# Minibinder substitutions against Protein yippee-like

Target, Protein yippee-like from Stachybotrys (possibly one domain): MDPISAIASQVWACKTCDNPLLRDMDRIAYQNFRAVHGKGFLFHNAFNVDFGKTYERQMTTGWHSIRDVYCNRCNAYVGWQYEKAEHETQSYKVGKFLMEAELLRQASGAIEKLQARL

Starting minibinder, 94 residues: NNMEEALNELKFLLEKAKGKPEIEKILKRAIEKLERHIKEGKEPSLSELFEGNSEEEKKKLKEFLEKVIKEEGLSKEQQIMIIMFIMALMYEGQ

Here is the predicted structure of the unmutated complex.
Amino acid sequence: MDPISAIASQVWACKTCDNPLLRDMDRIAYQNFRAVHGKGFLFHNAFNVDFGKTYERQMTTGWHSIRDVYCNRCNAYVGWQYEKAEHETQSYKVGKFLMEAELLRQASGAIEKLQARL
Amino acid sequence: NNMEEALNELKFLLEKAKGKPEIEKILKRAIEKLERHIKEGKEPSLSELFEGNSEEEKKKLKEFLEKVIKEEGLSKEQQIMIIMFIMALMYEGQ
Repeated sequence: MDPISAIASQVWACKTCDNPLLRDMDRIAYQNFRAVHGKGFLFHNAFNVDFGKTYERQMTTGWHSIRDVYCNRCNAYVGWQYEKAEHETQSYKVGKFLMEAELLRQASGAIEKLQARL
Repeated sequence: NNMEEALNELKFLLEKAKGKPEIEKILKRAIEKLERHIKEGKEPSLSELFEGNSEEEKKKLKEFLEKVIKEEGLSKEQQIMIIMFIMALMYEGQ
């Protein structure tokens, strides 16, 4: 059904297993950020994730305290969450999710295939 | 936050499920489970909300959600959350 597929395009899923992780409406600043595997997208919230241990990382914008984010179904790494930022100019990231664009896909394709079987 | 948004959508869906006691039961269980996790400061996976239901019960819920999402008058935010629930049910049942 075209309406469900259109709505599903607003959902980002784990590229590995199609577990739904993110709503496009939660994306902050549509500019790209730099992540481990290429471009990163910054989000207010994530669903269906597990976290790794907190660690510190020196970035070009200063040190940050972060924890890796994993798909809770297949355990694939999908990004990180900022927990602390050294500089006030970076404090807006705290609590937010930097998700690896190369490790996500839009959910529309998976939903479309399931609808075809019903 | 995201868990409170999910809770509000479950409550909305419960209202839509009036007259469907099998669906109401599943949604009430999910609401109780999510309320408990929020109180404890925990974030369950969306699929955890529907654990403990048979595959037949999950299929009925998914079919209900697929009908509701097509109704007029839903906000985009509501439709997106319903998609999130449908996808969670799909992968729990594989």

The site combined helical target residues (I4, I7, Q10, M25, L114) with strand residues (V11, R23) and loops (D18, P20, F47, N48, R73). Binder helix 5 made most of the starting contacts. Every structure and binding effect described here was computed, not measured.

Each variant was built on and compared with the baseline, the best design up to that point. Residues belong to the binder unless assigned to the target.

## 1. M3E and E43D

M3 in helix 1 packed against target F47, and loop residue E43 grazed target A46. Predicted binding was weaker, so the baseline stayed. E3 held no steady contact, while D43 brushed target F51. Methionine probably suited the aromatic ring better than a carboxylate did.

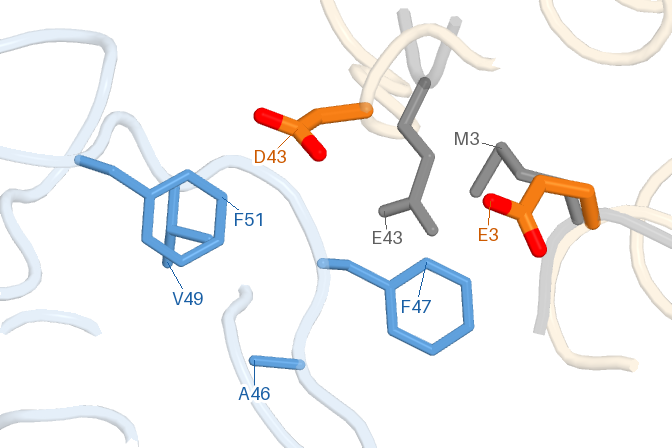
M3E and E43D near target A46, F47 and F51, with old side chains gray, new ones orange and target residues blue. The close-ups each come from a single predicted structure, whose polar contacts are dashed; the description keeps to bonds found in a majority of the models.

## 2. S45T and S47D

Loop residue S45 lightly touched target N48 and N72, and S47 in helix 3 grazed target N48. The pair lowered predicted affinity and was dropped. D47 formed a salt bridge with target R73, but Y91 lost its hydrogen bond to that arginine and its packing on target D18, possibly outweighing the gain.

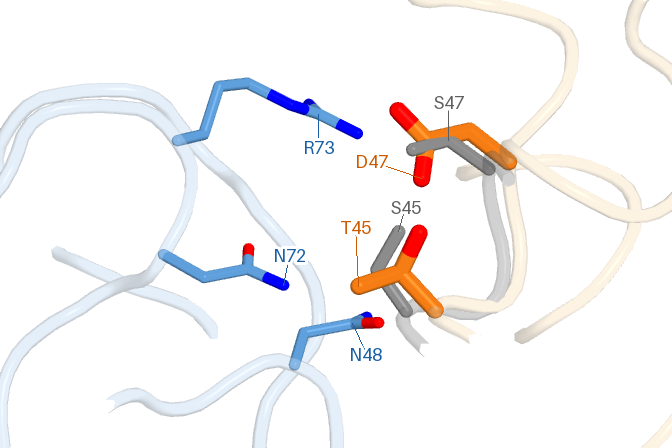
S45T and S47D beside target N48, N72 and R73.

## 3. I69L and I80W

I69 in helix 4 rested on target I4 and I7, and I80 in helix 5 on target Q10 and R23. Predicted binding was far weaker, and the variant was discarded. No reliable complex emerged, so contacts cannot explain the result, though tryptophan may have been too bulky.

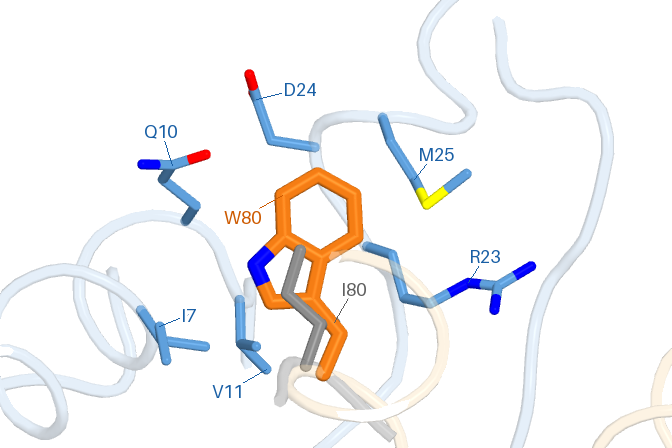
I80W among target I7, Q10, V11, R23 and M25.

## 4. I80R and M87W

Both positions lay in helix 5, I80 against target Q10 and R23, and M87 against target P20 and A107. Predicted affinity fell sharply, leaving the baseline unchanged. The binder's placement was again uncertain. Repulsion from target R23 or crowding by the tryptophan is plausible.

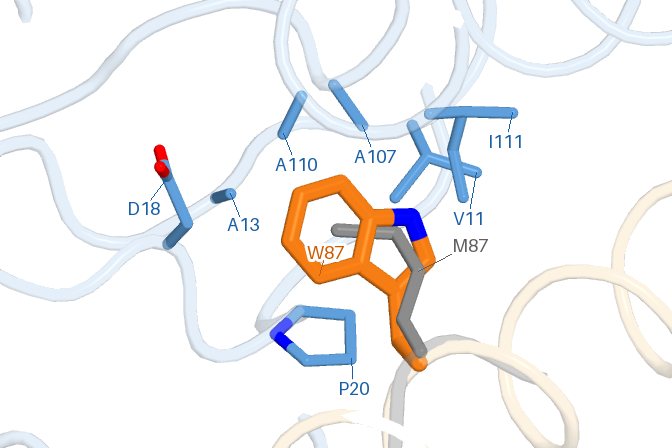
M87W laid onto the baseline pose, near target P20, A107 and I111.

## 5. Q79E and I80H

Q79 packed on target I7, next to I80 on target Q10 and R23. This variant had much lower predicted affinity and was set aside. E79 still met target I7, while H80 traded target Q10 for M25. A polar ring may have fitted poorly, or the new charge may have disfavored the hydrophobic contact.

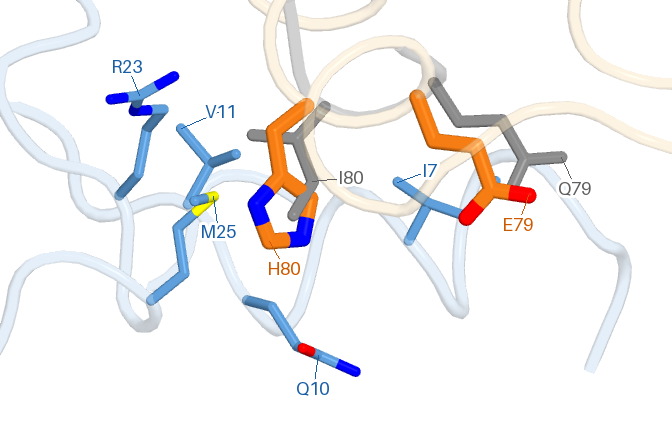
Q79E and I80H with target I7, Q10, R23 and M25.

## 6. Q79V and I86W

Q79 lay against target I7, whereas I86, also in helix 5, had no consistent partner. Predicted binding was essentially unchanged, and the baseline was retained. V79 kept its contact, and W86 reached target A110, K113 and L114. However, M90 left target L114 and M3 left target F47, so gains and losses may have cancelled.

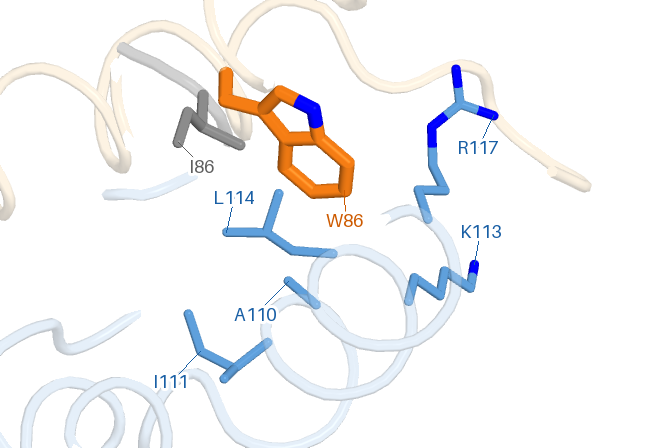
I86W beside target A110, K113 and L114.

## 7. E43Q and S45A

In the loop before helix 3, E43 skimmed target A46, and S45 skimmed target N48 and N72. Predicted affinity was higher, and both substitutions entered the baseline. Q43 and A45 made the same faint contacts, which leaves the gain unexplained. Shedding a charge and a hydroxyl may have reduced the cost of displacing water.

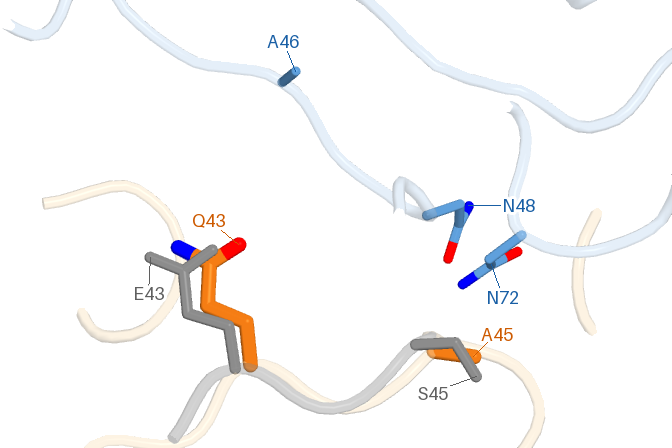
E43Q and S45A near target A46, N48 and N72.

## 8. K62E and Q79N

In the new baseline, K62 in helix 4 only brushed target L118, and Q79 packed on target I7. The pair gave stronger predicted binding and was carried forward. E62 had no steady partner, and N79 stayed on target I7. The contacts show no clear cause, although a negative charge might suit the vicinity of target R117.

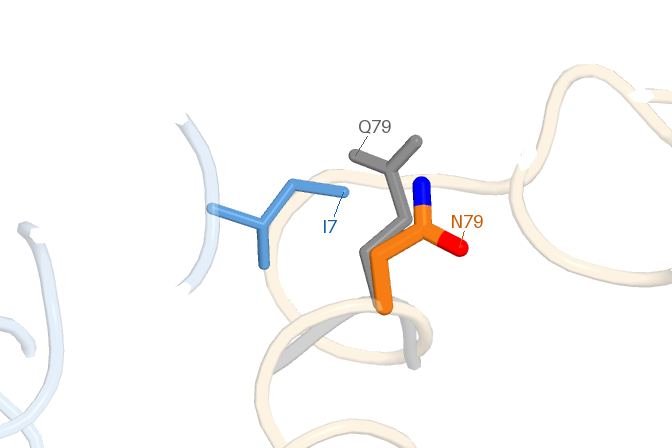
Q79N against target I7.

## 9. I69V and E77L

I69 contacted target I4, and E77 in helix 5 lay on target M25. Predicted binding became much weaker, and neither substitution was kept. With no dependable pose, the cause is unclear. Valine may have underfilled the space, or leucine may have suited its position less well than glutamate.

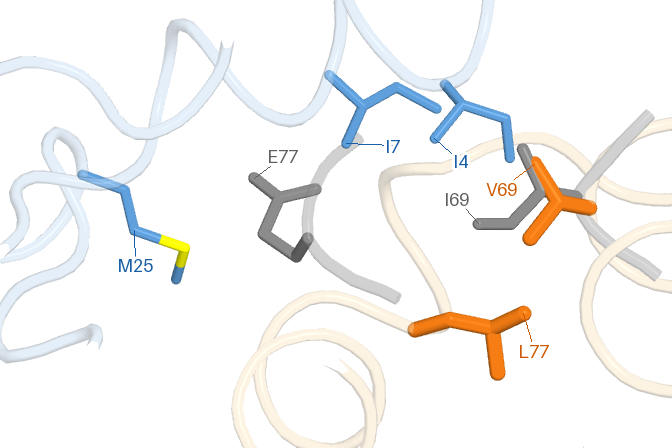
I69V and E77L laid onto the baseline pose, with target I4, I7 and M25.

## 10. E66A and M84Y

E66 in helix 4 packed on target I4 and hydrogen-bonded to target Q115. M84 in helix 5 sat among target V11, P20 and F47. Much lower predicted affinity ruled the variant out. A66 touched only target L118, Y84 kept the methionine's partners, and Y91 lost its hydrogen bond to the target D18 backbone. The missing bonds or a rigid ring in the hydrophobic pocket could be responsible.

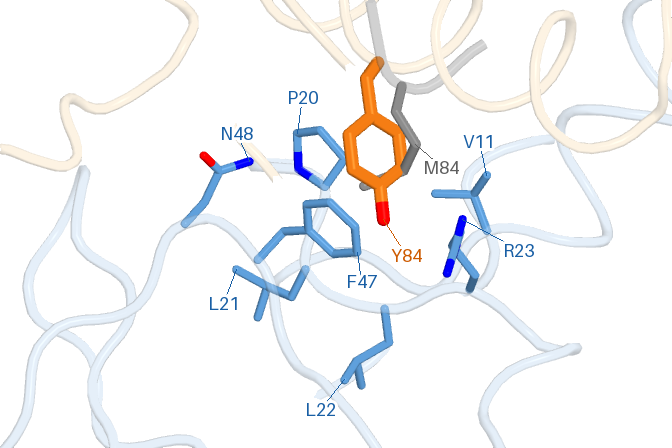
M84Y among target V11, P20, R23 and F47.

## 11. A45I and I80L

A45 barely reached target N48 and N72, while I80 packed on target Q10 and R23. The baseline held, as predicted binding was far weaker. I45 pressed on both asparagines, L80 exchanged target R23 for I7 and M25, and M3 left target F47. Loop crowding or leucine's different branching may have shifted the fit.

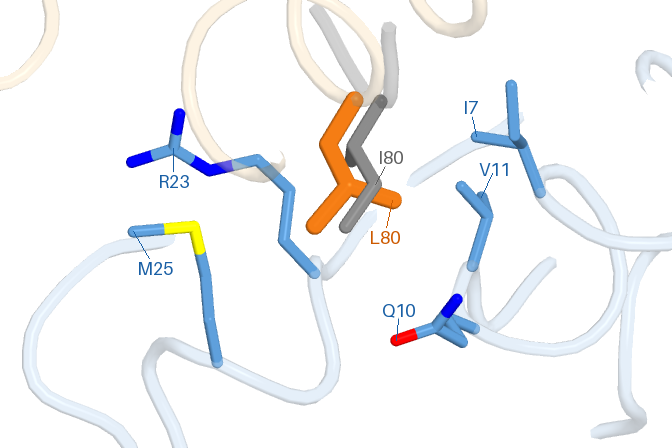
I80L with target I7, Q10, R23 and M25.

## 12. L46Y and I69E

L46 in helix 3 packed on target F47 and made a backbone hydrogen bond to target N48, and I69 covered target I4. Predicted affinity dropped steeply, and the pair was abandoned. Y46 packed on target N48 but lost both original interactions, while E69 only grazed target I7. Losing two hydrophobic contacts was the likely cost.

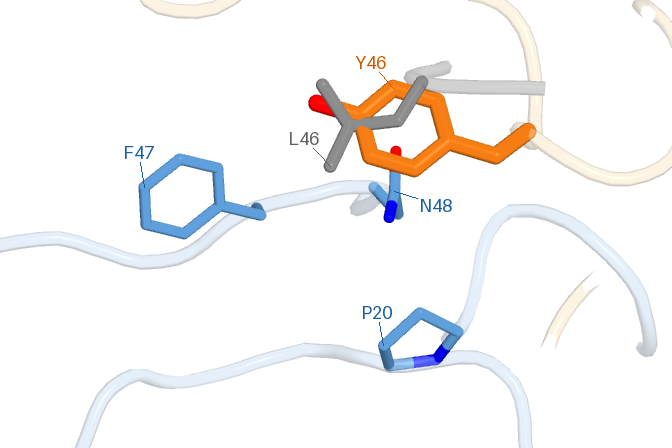
L46Y near target P20, F47 and N48.

## 13. K59Y and E66S

In helix 4, K59 brushed target L118, and E66 engaged target I4 and Q115. The result, much weaker predicted binding, left the baseline in place. Y59 packed on target L118, but S66 hardly touched target I4 and lost the hydrogen bond. Y91 also lost its bond to target D18. Serine, like alanine, was probably too short to replace glutamate.

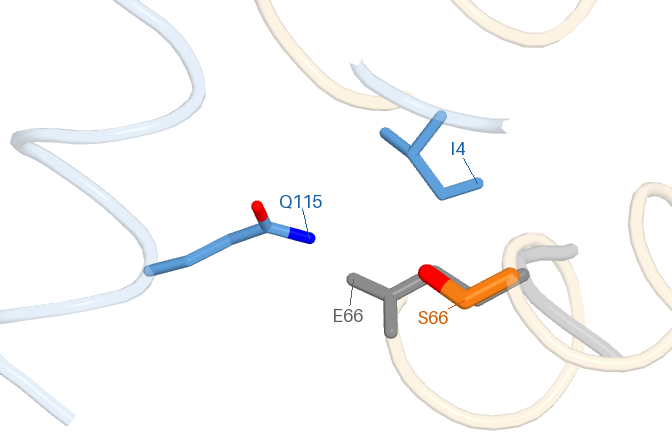
E66S with target I4 and Q115.

## 14. A45N and N79A

A45 lay lightly against target N48 and N72, and N79 packed on target I7. Predicted affinity was far lower, so neither was adopted. N45 gained a hydrogen bond to target N72, and A79 still touched target I7. Elsewhere, M3, E66 and Y91 all lost interactions, suggesting that the binder had shifted.

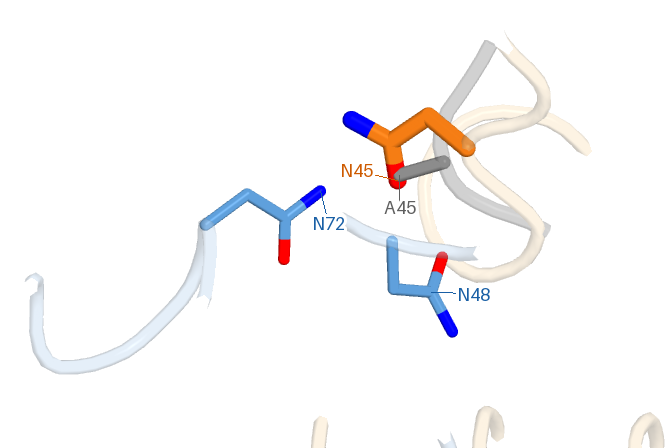
A45N beside target N48 and N72.

## 15. A45M and I80T

A45 made only glancing contact with target N48 and N72, and I80 rested on target Q10 and R23. This pair also weakened predicted binding greatly and was left out. M45 packed on target N72, and T80 swapped target Q10 for M25. Methionine may have crowded the loop, while threonine offered less hydrophobic surface than isoleucine.

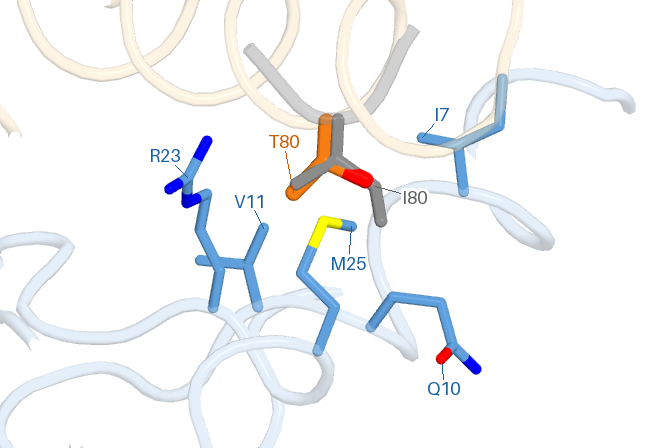
I80T among target Q10, R23 and M25.

## 16. E5F and I83A

E5 in helix 1 formed a salt bridge with target R23, and I83 in helix 5 packed on target I4, I7 and A8. Predicted affinity was much lower, and the baseline stood. F5 scarcely touched the arginine, and A83 kept only target I7. The lost charge pair and reduced packing could each have contributed.

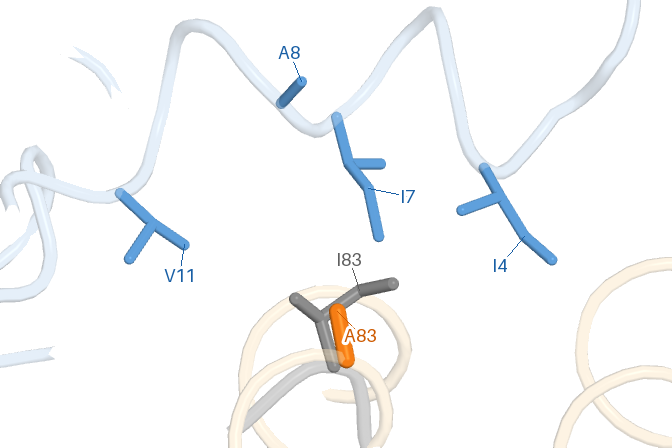
I83A against target I4, I7, A8 and V11.

## Final design

The best design was variant 8, carrying E43Q, S45A, K62E and Q79N. Its interface was modelled with confidence, and its predicted binding was far stronger than the starting design's.

Final sequence: NNMEEALNELKFLLEKAKGKPEIEKILKRAIEKLERHIKEGKQPALSELFEGNSEEEKKKLEEFLEKVIKEEGLSKEQNIMIIMFIMALMYEGQ

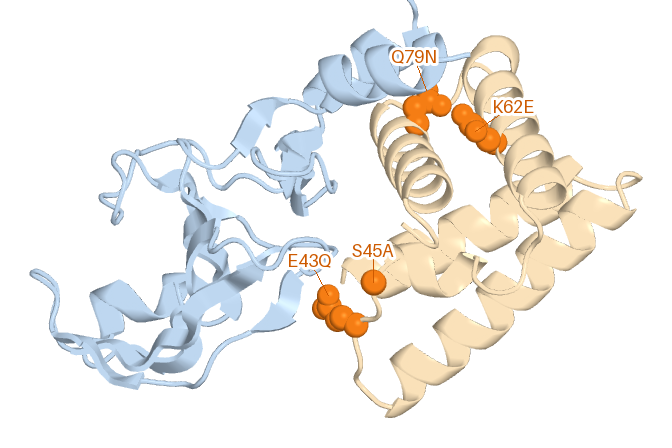
The final complex, with the target pale blue, the binder pale orange and side chains differing from the start as orange spheres.

## What the target wants

Substitutions came in pairs, so single-position preferences are inferences. The predictions favored aliphatic side chains at the core: I69 and I83 on the target helix bearing I4 and I7, I80 on target Q10 and R23, M84 and M87 around target P20, and M3 and L46 on target F47. Every variant replacing I69 or I80 had far lower predicted affinity, even with leucine.

Around this core, they favored glutamates at 5 and 66, reaching target R23 and Q115, and Y91 bonded to the target D18 backbone. The gains came with a small residue at 45, neutral amides at 43 and 79, and glutamate at 62.

The predictions argued against enlarging position 45, shortening 66 or 83, and putting charges or aromatic rings into the core. New contacts generally brought no predicted benefit when established ones were lost.